Tuning a minibinder against an antibiotic biosynthesis monooxygenase

The target is an antibiotic biosynthesis monooxygenase from Hyphomicrobiales, possibly one domain of the full protein: MRKSTLRCRSGHGYGRCRETERAITEHSVRRSEVSQVTNIAFIRARSGRSEELGRRLLDLVVPSRQEPGCINYDVHRSDIDADLWCVYENWRSADDLAAHFDLPHMRAFVADVPELVDGDLDLRRFLMMSEPAPWRL

The starting design is a helical minibinder of 87 residues: SLEELFEKIKEFIKREGDGEELEEILEEVRKKMKEEVKDEEDKEEVKEKIKELREYAKEMIRSDEYDSRAYIKLIILIAAIEKALEQ

Here is the predicted structure of the unmutated complex.
């Protein structure tokens, strides 16, 4: 006799009973497969290249937002350091973030990073711990 | 050799080499690609290595021990190799 499928209703799609080391495996799988990821990139322009870097970053906004895994893609410029840029991004999963870097618009941008960007890129990955804010203007 | 270059790239990423060393390796990529990629067989061999490096990058970004500095350096190096193939 198989255990009830009470926990197989919608949403998650996995059995919840005894078939695997359920608690640990399901927890780990949920975190890695379905967890939204936040990526925050801090990007410093090479001397004299900030306007071009900004233009190139802004050119990424529309194609990036059109990716199925993109929740938001927002470009910022520091209000006190004209050479410092920031991109705030949320993706449905780490796989979607990885796919983003493999797409033509990102591959083209990355090819130009050595001439536009000074020093190391500072990409920081986070998990959003709050519920997303309701959309507003 | 090209094989030695690709191993150097992997080692550089694993030991978390810095930005000054990245600039040196980028120049080495340009030189080695020009010197050692002569025909279509060489190009196909490089394309296979690029695939391997891109799979490694995907594993890095999925890892619980993700290191964004290493990741971005790797995809910059991959892009440089791809650009050199277009020459």
């Amino acid at each position: 006799m198989r255990k009830s499928t009470l926990r197989c209703r919608s949403g998650h799609g996995y059995g919840r009973c005894r078939e695997t080391e359920r608690a640990i495996t399901e927890h780990s799988v949920r975190r890695s497969e379905v967890s939204q990821v936040t990526n925050i990139a801090f990007i410093r322009a090479r001397s004299g290249r900030s306007e071009e870097l900004g233009r190139r970053l802004l050119d990424l906004v529309v194609p990036s937002r059109q990716e199925p895994g993109c929740i938001n893609y927002d470009v910022h410029r520091s209000d006190i350091d004209a050479d410092l840029w920031c991109v705030y991004e949320n993706w449905r999963s780490a796989d979607d973030l990885a796919a983003h870097f493999d797409l033509p618009h990102m591959r083209a941008f990355v090819a130009d990073v050595p001439e536009l960007v000074d020093g190391d890129l500072d990409l920081r990955r986070f998990l959003m711990m709050s519920e997303p804010a309701p959309w507003r203007l | 050799s090209l094989e030695e270059l690709f191993e150097k790239i992997k080692e550089f990423i694993k030991r978390e080499g810095d930005g000054e060393e990245l600039e040196e390796i980028l120049e080495e990529v340009r030189k080695k690609m020009k010197e050692e990629v002569k025909d279509e067989e060489d190009k196909e061999e490089v394309k296979e290595k690029i695939k391997e490096l891109r799979e490694y990058a995907k594993e890095m970004i999925r890892s619980d021990e993700y290191d964004s500095r290493a990741y971005i350096k790797l995809i910059i190096l991959i892009a440089a190799i791809e650009k050199a193939l277009e020459q």

The site on the target runs from a helical stretch, Ala94 to Glu115, through a loop and into a strand bearing Leu123 and Arg125. Nonpolar side chains such as Leu97, Phe101, Val110, Val113, Pro114 and Leu121 are mixed with charged ones, including Asp95, Asp102, Arg107, Asp120 and, from another loop, Arg46. The binder meets this surface mainly with its third and fourth helices, with some help from its second.

All structures and outcomes here are computed predictions, not laboratory measurements. Each step mutates the binder and compares the result with the reference, the best design so far. Residues numbered above 87 belong to the target, as does Arg46.

1. What happens when Ser68 goes to Tyr and Tyr71 to Leu? Both sit in the binder's fourth helix, where Ser68 lies against the target's Leu123 and hydrogen bonds to its backbone, and Tyr71 rests on Phe101. Predicted binding stays about the same, and the starting design remains the reference. Tyr68 still touches Leu123 but now hydrogen bonds to Asp122, while Leu71 makes no lasting contact. A gain at one position may offset a loss at the other, or neither may matter much.

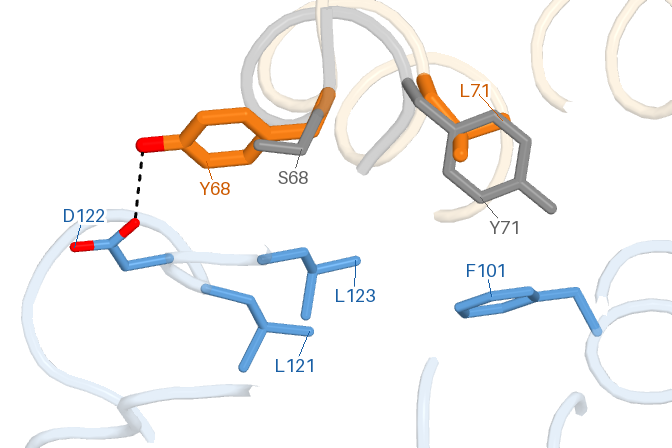
Ser68 to Tyr and Tyr71 to Leu near Phe101, Asp122 and Leu123, with old side chains in gray, new ones in orange and target residues in blue. Here and below, any dashes link polar atoms that lie close in one sampled model; the text goes by what most predictions agree on, which may be fewer bonds.

2. How does the design respond to Ala79 to His? This small residue in the fourth helix sits against the target's Val110 and Ala111. The mutation is predicted to weaken binding and is dropped. No reliable bound arrangement emerges, so the histidine's contacts are unknown. A plausible reading is that the helices approach too closely here for a bulky, polar ring.

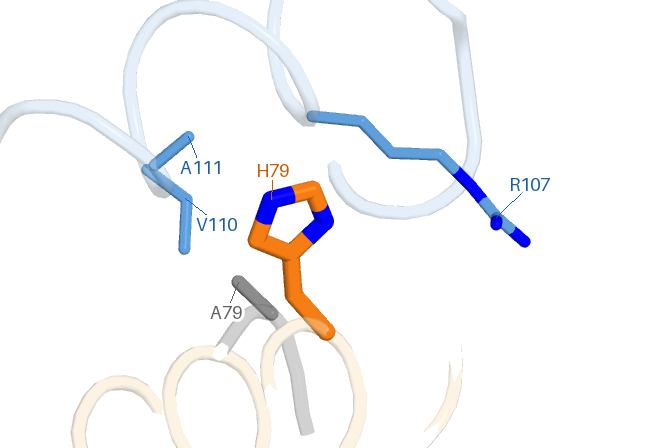
Ala79 to His, with the target's Arg107, Val110 and Ala111.

3. What comes of pairing Ile61 to Gly with Ile72 to Phe? Ile61, in the third helix, nestles among the target's Leu97, Ala98 and Phe101, and its backbone hydrogen bonds to Arg125. Ile72, in the fourth, touches Leu121 and Leu123. Weaker binding is predicted, so neither is kept. Gly61 retains the backbone bond but has no side chain to cover the nonpolar patch. Phe72 keeps the leucine contacts and reaches Phe101, which the binder's Ile75 stops touching. The emptied space at 61 is the likelier cause, though the pair cannot prove it.

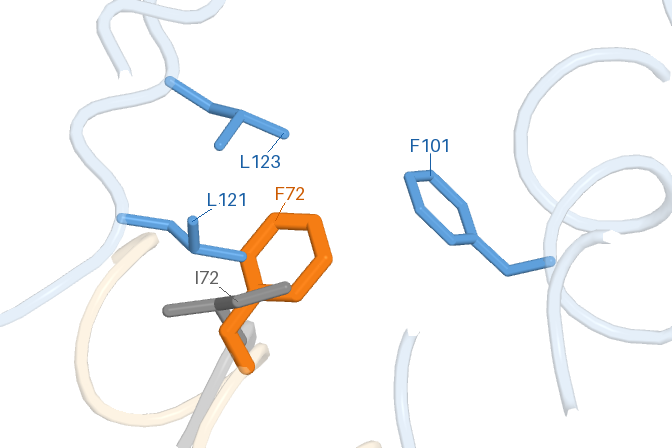
Ile72 to Phe, with the target's Phe101, Leu121 and Leu123.

4. What do Lys38 to Glu and Ile76 to Val do together? Lys38 is in a binder loop with no regular target contact, while Ile76, in the fourth helix, meets Val113 and Pro114. The prediction is essentially unchanged, and the reference stands. Glu38 also stays clear of the target. Val76 holds the old contacts and touches Val110 too, suggesting that a slightly shorter branched side chain serves this patch about equally well.

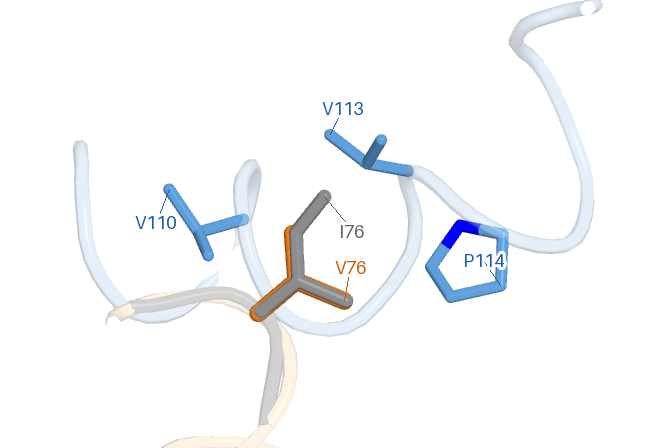
Ile76 to Val, with the target's Val110, Val113 and Pro114.

5. How does Ile61 to Ala fare alongside Tyr66 to Ile? Ile61 covers the patch around Leu97 and Phe101, and Tyr66, in the loop before the fourth helix, leans on the target's Arg125. This pair is predicted to weaken binding and is set aside. Neither new residue keeps a dependable contact, and the binder shifts on the target. Its Arg54 loses a salt bridge to Asp102, and Ser68 no longer nestles against Leu123. The two original side chains may help seat this end of the binder, but their shares cannot be separated.

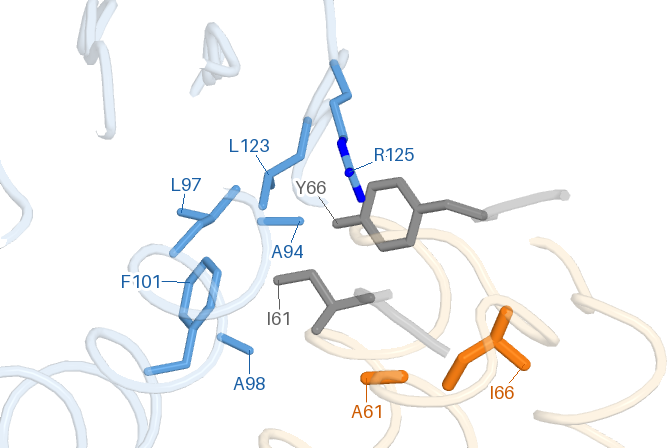
Ile61 to Ala and Tyr66 to Ile, with the target's Leu97, Ala98, Phe101 and Arg125.

6. What follows from Lys73 to Ala with Ile76 to Phe? On the fourth helix, Lys73 forms a salt bridge with the target's Asp120, and Ile76 lies against Val113 and Pro114. Predicted binding weakens sharply, and both mutations are discarded. The complex is too uncertain for its contacts to be read. Alanine cannot pair with an aspartate, and phenylalanine may overfill a space that suits isoleucine or valine, so either could be responsible.

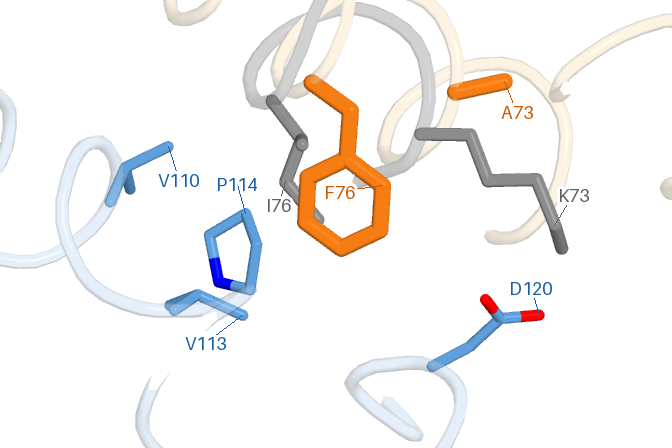
Lys73 to Ala and Ile76 to Phe, with the target's Val110, Val113, Pro114 and Asp120.

7. What is the effect of Tyr71 to Phe? The tyrosine rests on the target's Phe101, and the mutation removes only its hydroxyl. This is predicted to strengthen binding, and the design becomes the new reference. Phe71 keeps the contact with Phe101, and the binder's Lys58 settles against Asp102. Probably the ring suits this nonpolar neighbor better without a polar group that needs water or a hydrogen bond partner. Leucine, in step 1, also lacked the hydroxyl but did not hold the contact.

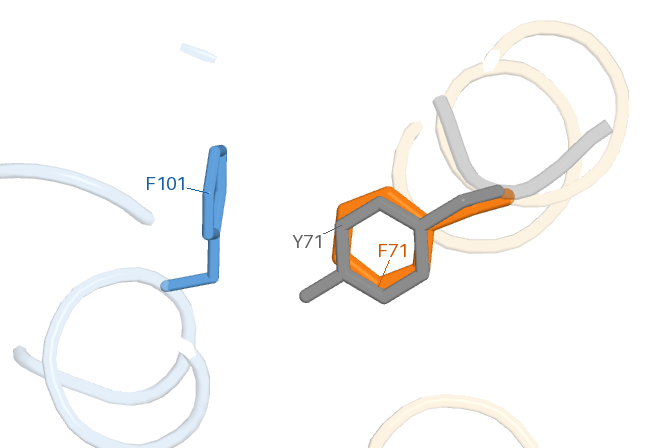
Tyr71 to Phe, with the target's Phe101.

8. Where do Arg62 to Leu and Lys73 to Arg lead? Arg62, in the third helix, lies against the target's Asp95 and forms a salt bridge with it, while Lys73 pairs with Asp120. Stronger binding is predicted, and both mutations enter the reference. Leu62 gives up the charge pair but spreads across Ala94, Asp95 and Ala98. Arg73 preserves the bridge to Asp120, which the binder's Arg69 now touches as well, while Lys58 lets go of Asp102. Covering the alanines may be worth more than exposed salt bridges, although the arginine could also account for the gain.

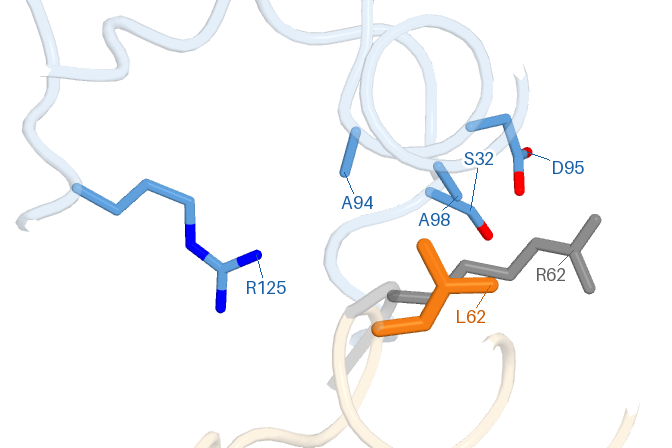
Arg62 to Leu, with the target's Ala94, Asp95 and Ala98.

9. What about Ile61 to Trp together with Arg73 to Asn? Ile61 sits among Leu97, Ala98 and Phe101, and Arg73 holds the salt bridge to Asp120. The pair is predicted to weaken binding greatly and goes no further. Trp61 keeps the isoleucine's contacts, presses against Arg125 and hydrogen bonds to the backbone of Ala94. The shorter, neutral Asn73 only grazes Asp120. As in step 6, a large predicted loss accompanies removal of the charge at 73, which hints that it matters. Both times, however, a bulky ring arrives elsewhere, and tryptophan could be crowding the site despite its added contacts.

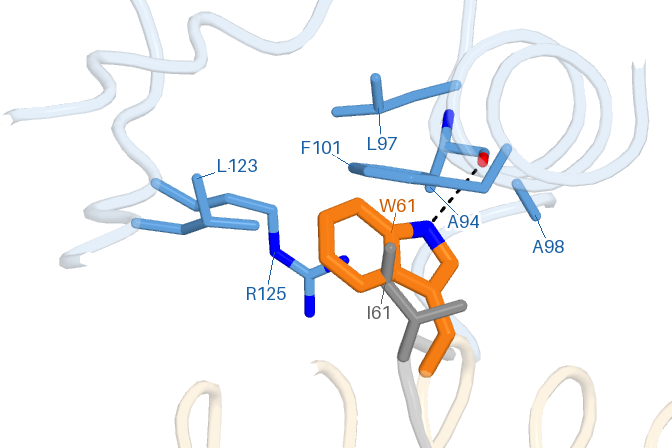
Ile61 to Trp, with the target's Ala94, Leu97, Ala98, Phe101 and Arg125.

10. How do Asp64 to Gly and Ile75 to Thr play out? Asp64 is a binder loop residue with no persistent target contact, whereas Ile75, in the fourth helix, spans Phe101 and Val110. A steep fall in predicted binding keeps both out of the reference. Thr75 loses Phe101 and scarcely reaches Val110, and Gly64 just brushes Arg125. The binder's Ala79 also comes away from Val110, though Phe71 picks up Leu123. A smaller, polar side chain in this greasy center is the likely problem, but glycine may also loosen the loop.

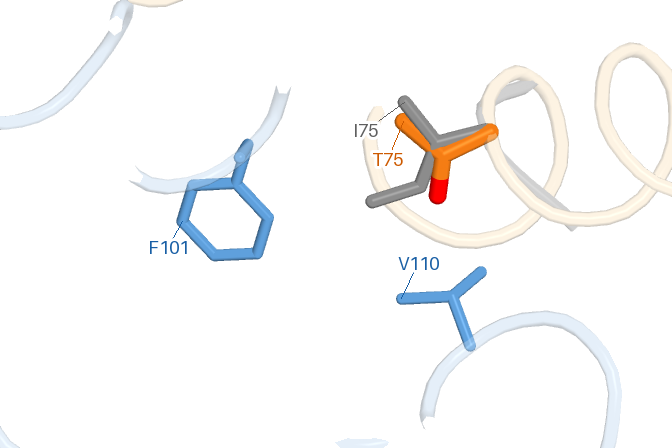
Ile75 to Thr, with the target's Phe101 and Val110.

11. What results from Gly19 to Tyr plus Ile72 to Thr? Gly19, in the second helix, has no stable contact with the target, and Ile72 lies against Leu121 and Leu123. Together they are predicted to strengthen binding, and both are carried forward. Tyr19 reaches the target's loop at Gly119, and Thr72 keeps both leucine contacts. A target glycine leaves backbone exposed for a flat ring to lie on, and replacing the binder's glycine may steady its helix. Those are reasonable explanations, but neither mutation is tested alone.

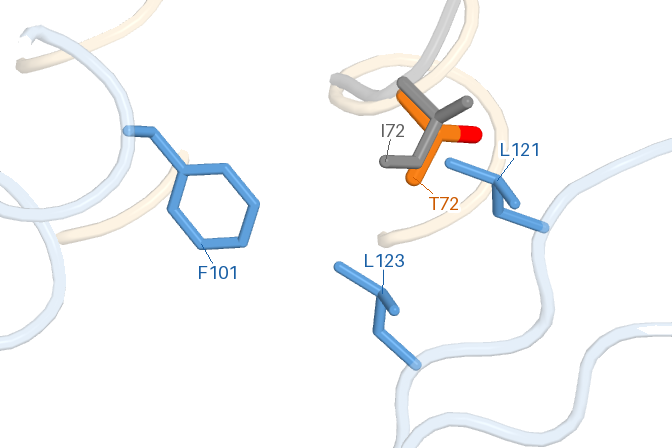
Ile72 to Thr, with the target's Phe101, Leu121 and Leu123.

12. What does Thr72 to Phe do by itself? The threonine touches the target's Leu121 and Leu123. Predicted binding hardly moves, so Thr72 stays. The ring keeps those neighbors and extends to Phe101, Val110 and Val113, and the contacts do not explain why this earns nothing. Position 72 appears tolerant, which adds to the suspicion that Gly61 caused the loss in step 3, although the surrounding design has since changed.

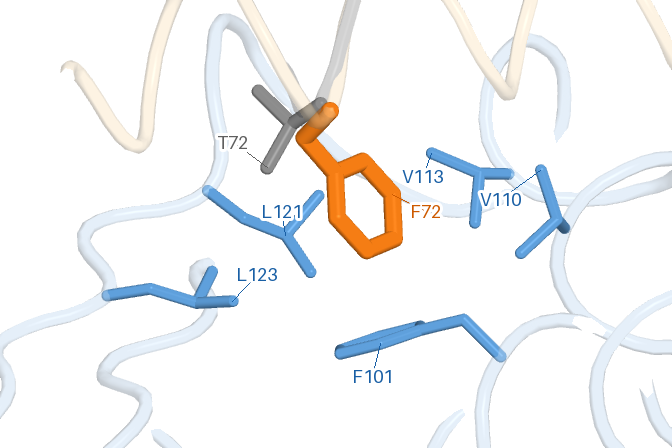
Thr72 to Phe, with the target's Phe101, Val110, Val113, Leu121 and Leu123.

13. What happens with Tyr66 to Phe and Ile76 to Val? Tyr66 leans on the target's Arg125, and Ile76 now touches Val110, Val113 and Pro114. The predicted result is level with the reference, which is retained. Phe66 stays on Arg125 and adds Leu123, while Val76 keeps the isoleucine's partners. The binder's Arg73 takes over from Arg69 in lying against Asp120. The hydroxyl at 66 seems dispensable when the ring remains.

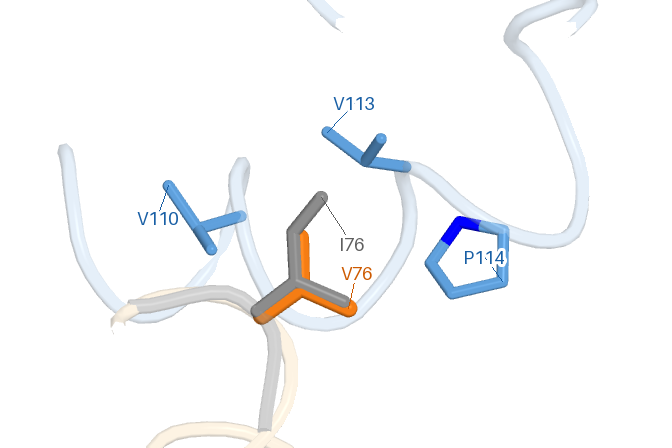
Ile76 to Val, with the target's Val110, Val113 and Pro114.

14. How does the design take Tyr19 to Leu with Glu82 to Leu? Tyr19 lies on the target's Gly119, and Glu82, late in the fourth helix, forms a salt bridge with Arg107. The combination is predicted to weaken binding and is not adopted. Each leucine still touches the old partner, but Leu82 cannot balance the arginine's charge, and Leu19 offers no flat face to the loop. Either loss could explain the result.

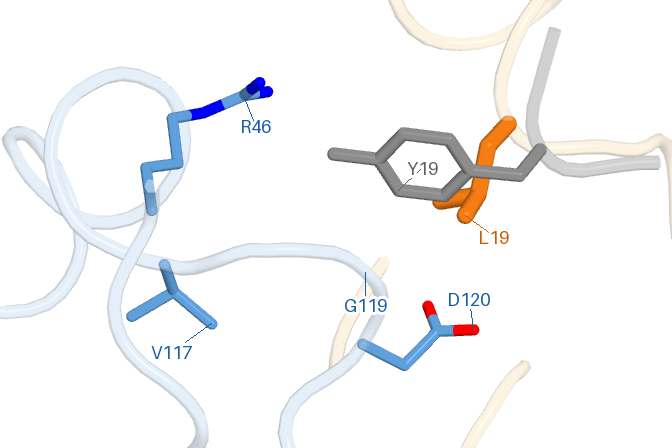
Tyr19 to Leu, with the target's Arg46, Val117, Gly119 and Asp120.

15. What does Ile81 to Val change? Ile81 belongs to the fourth helix but makes no sustained contact with the target. Binding is predicted to be much as before, and the isoleucine is kept. Val81 is likewise out of contact, so this modest trim presumably leaves the binding face undisturbed.

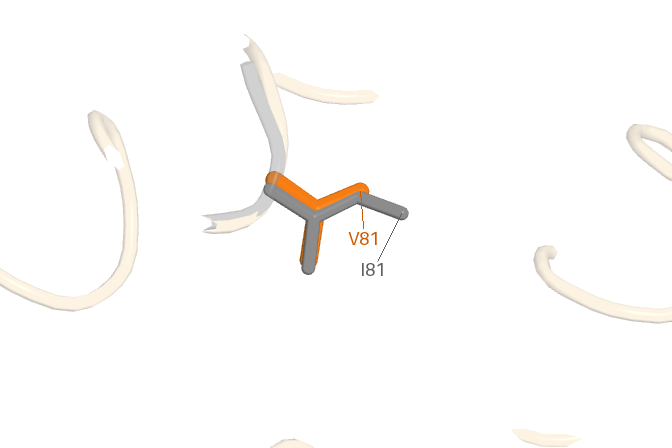
Ile81 to Val, with no target residue near enough to be drawn.

16. What is the outcome of Glu23 to Met? This glutamate in the second helix forms a salt bridge with the target's Arg46. There is no appreciable change in predicted binding, and the reference holds. Met23 only skims Arg46 and Pro114. The bridge may contribute little, as often happens where water competes for both charges.

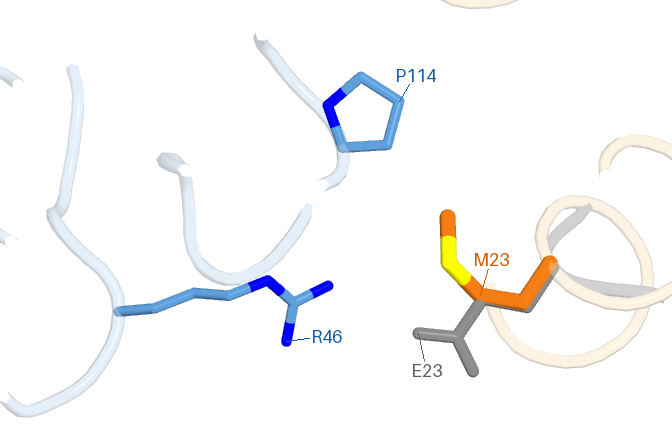
Glu23 to Met, with the target's Arg46 and Pro114.

17. What do Asp64 to Glu and Ile76 to Val bring? Asp64 has no regular target partner, and Ile76 meets Val110, Val113 and Pro114. The two designs are predicted to bind about equally, so neither mutation is taken up. Glu64 remains off the target, Val76 preserves the nonpolar contacts, and Arg73 again replaces Arg69 against Asp120. Both swaps conserve their chemistry, which probably explains the tie.

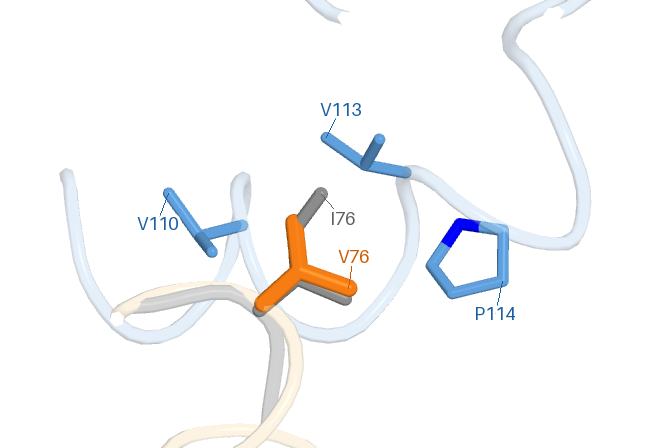
Ile76 to Val, with the target's Val110, Val113 and Pro114.

18. What follows from Leu26 to Ser? Leu26, in the second helix, rests against the target's Pro114. Serine is predicted to weaken binding, and the leucine stays. Ser26 makes no lasting contact, and the binder's Ile76 loses Pro114 as well. This suggests that the leucine both covers the proline and supports the packing next to it.

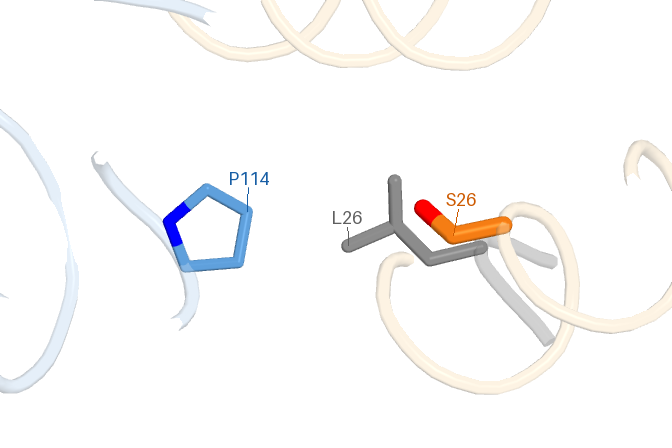
Leu26 to Ser, with the target's Pro114.

The best design overall is the one from step 11, carrying Gly19 to Tyr, Arg62 to Leu, Tyr71 to Phe, Ile72 to Thr and Lys73 to Arg. It is predicted to bind far more strongly than the starting design, with a confidently modelled interface: SLEELFEKIKEFIKREGDYEELEEILEEVRKKMKEEVKDEEDKEEVKEKIKELREYAKEMILSDEYDSRAFTRLIILIAAIEKALEQ

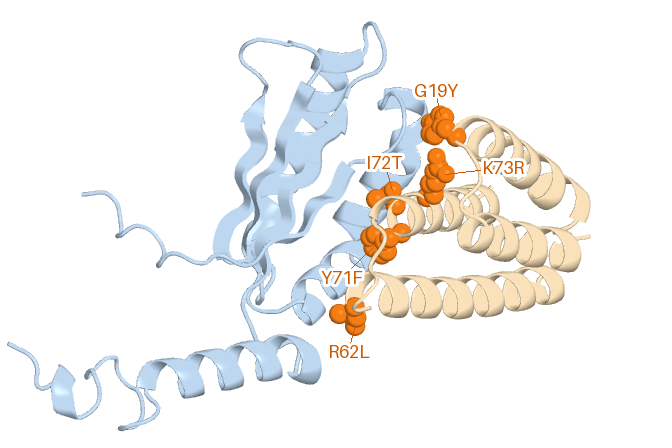
The whole final complex, with the target in pale blue, the binder in pale orange and the side chains that differ from the start as orange spheres.

So what does this target want from a binder? The predictions favor a nonpolar center built from moderately sized side chains: Ile61 against the target's Leu97, Ala98 and Phe101, Ile75 across Phe101 and Val110, and isoleucine or valine at 76 against Val113 and Pro114. Single mutations give the clearest support for phenylalanine over tyrosine at 71, a small alanine at 79 and leucine at 26.

Around that center, on evidence from paired mutations, they favor a positive charge at 73 facing Asp120, glutamate at 82 facing Arg107, leucine at 62 over Ala94 and Ala98, tyrosine at 19 on Gly119 and an aromatic ring at 66 beside Arg125. Position 72 accepts threonine or phenylalanine, and the salt bridge from 23 to Arg46 appears optional.

The predictions argue against histidine at 79 and serine at 26. With less certainty, they also argue against shrinking 61, making 75 polar, neutralizing 73 or 82, and placing large rings at 61 or 76. On this surface, they favor a close fit and matching chemistry over simply touching more of the target.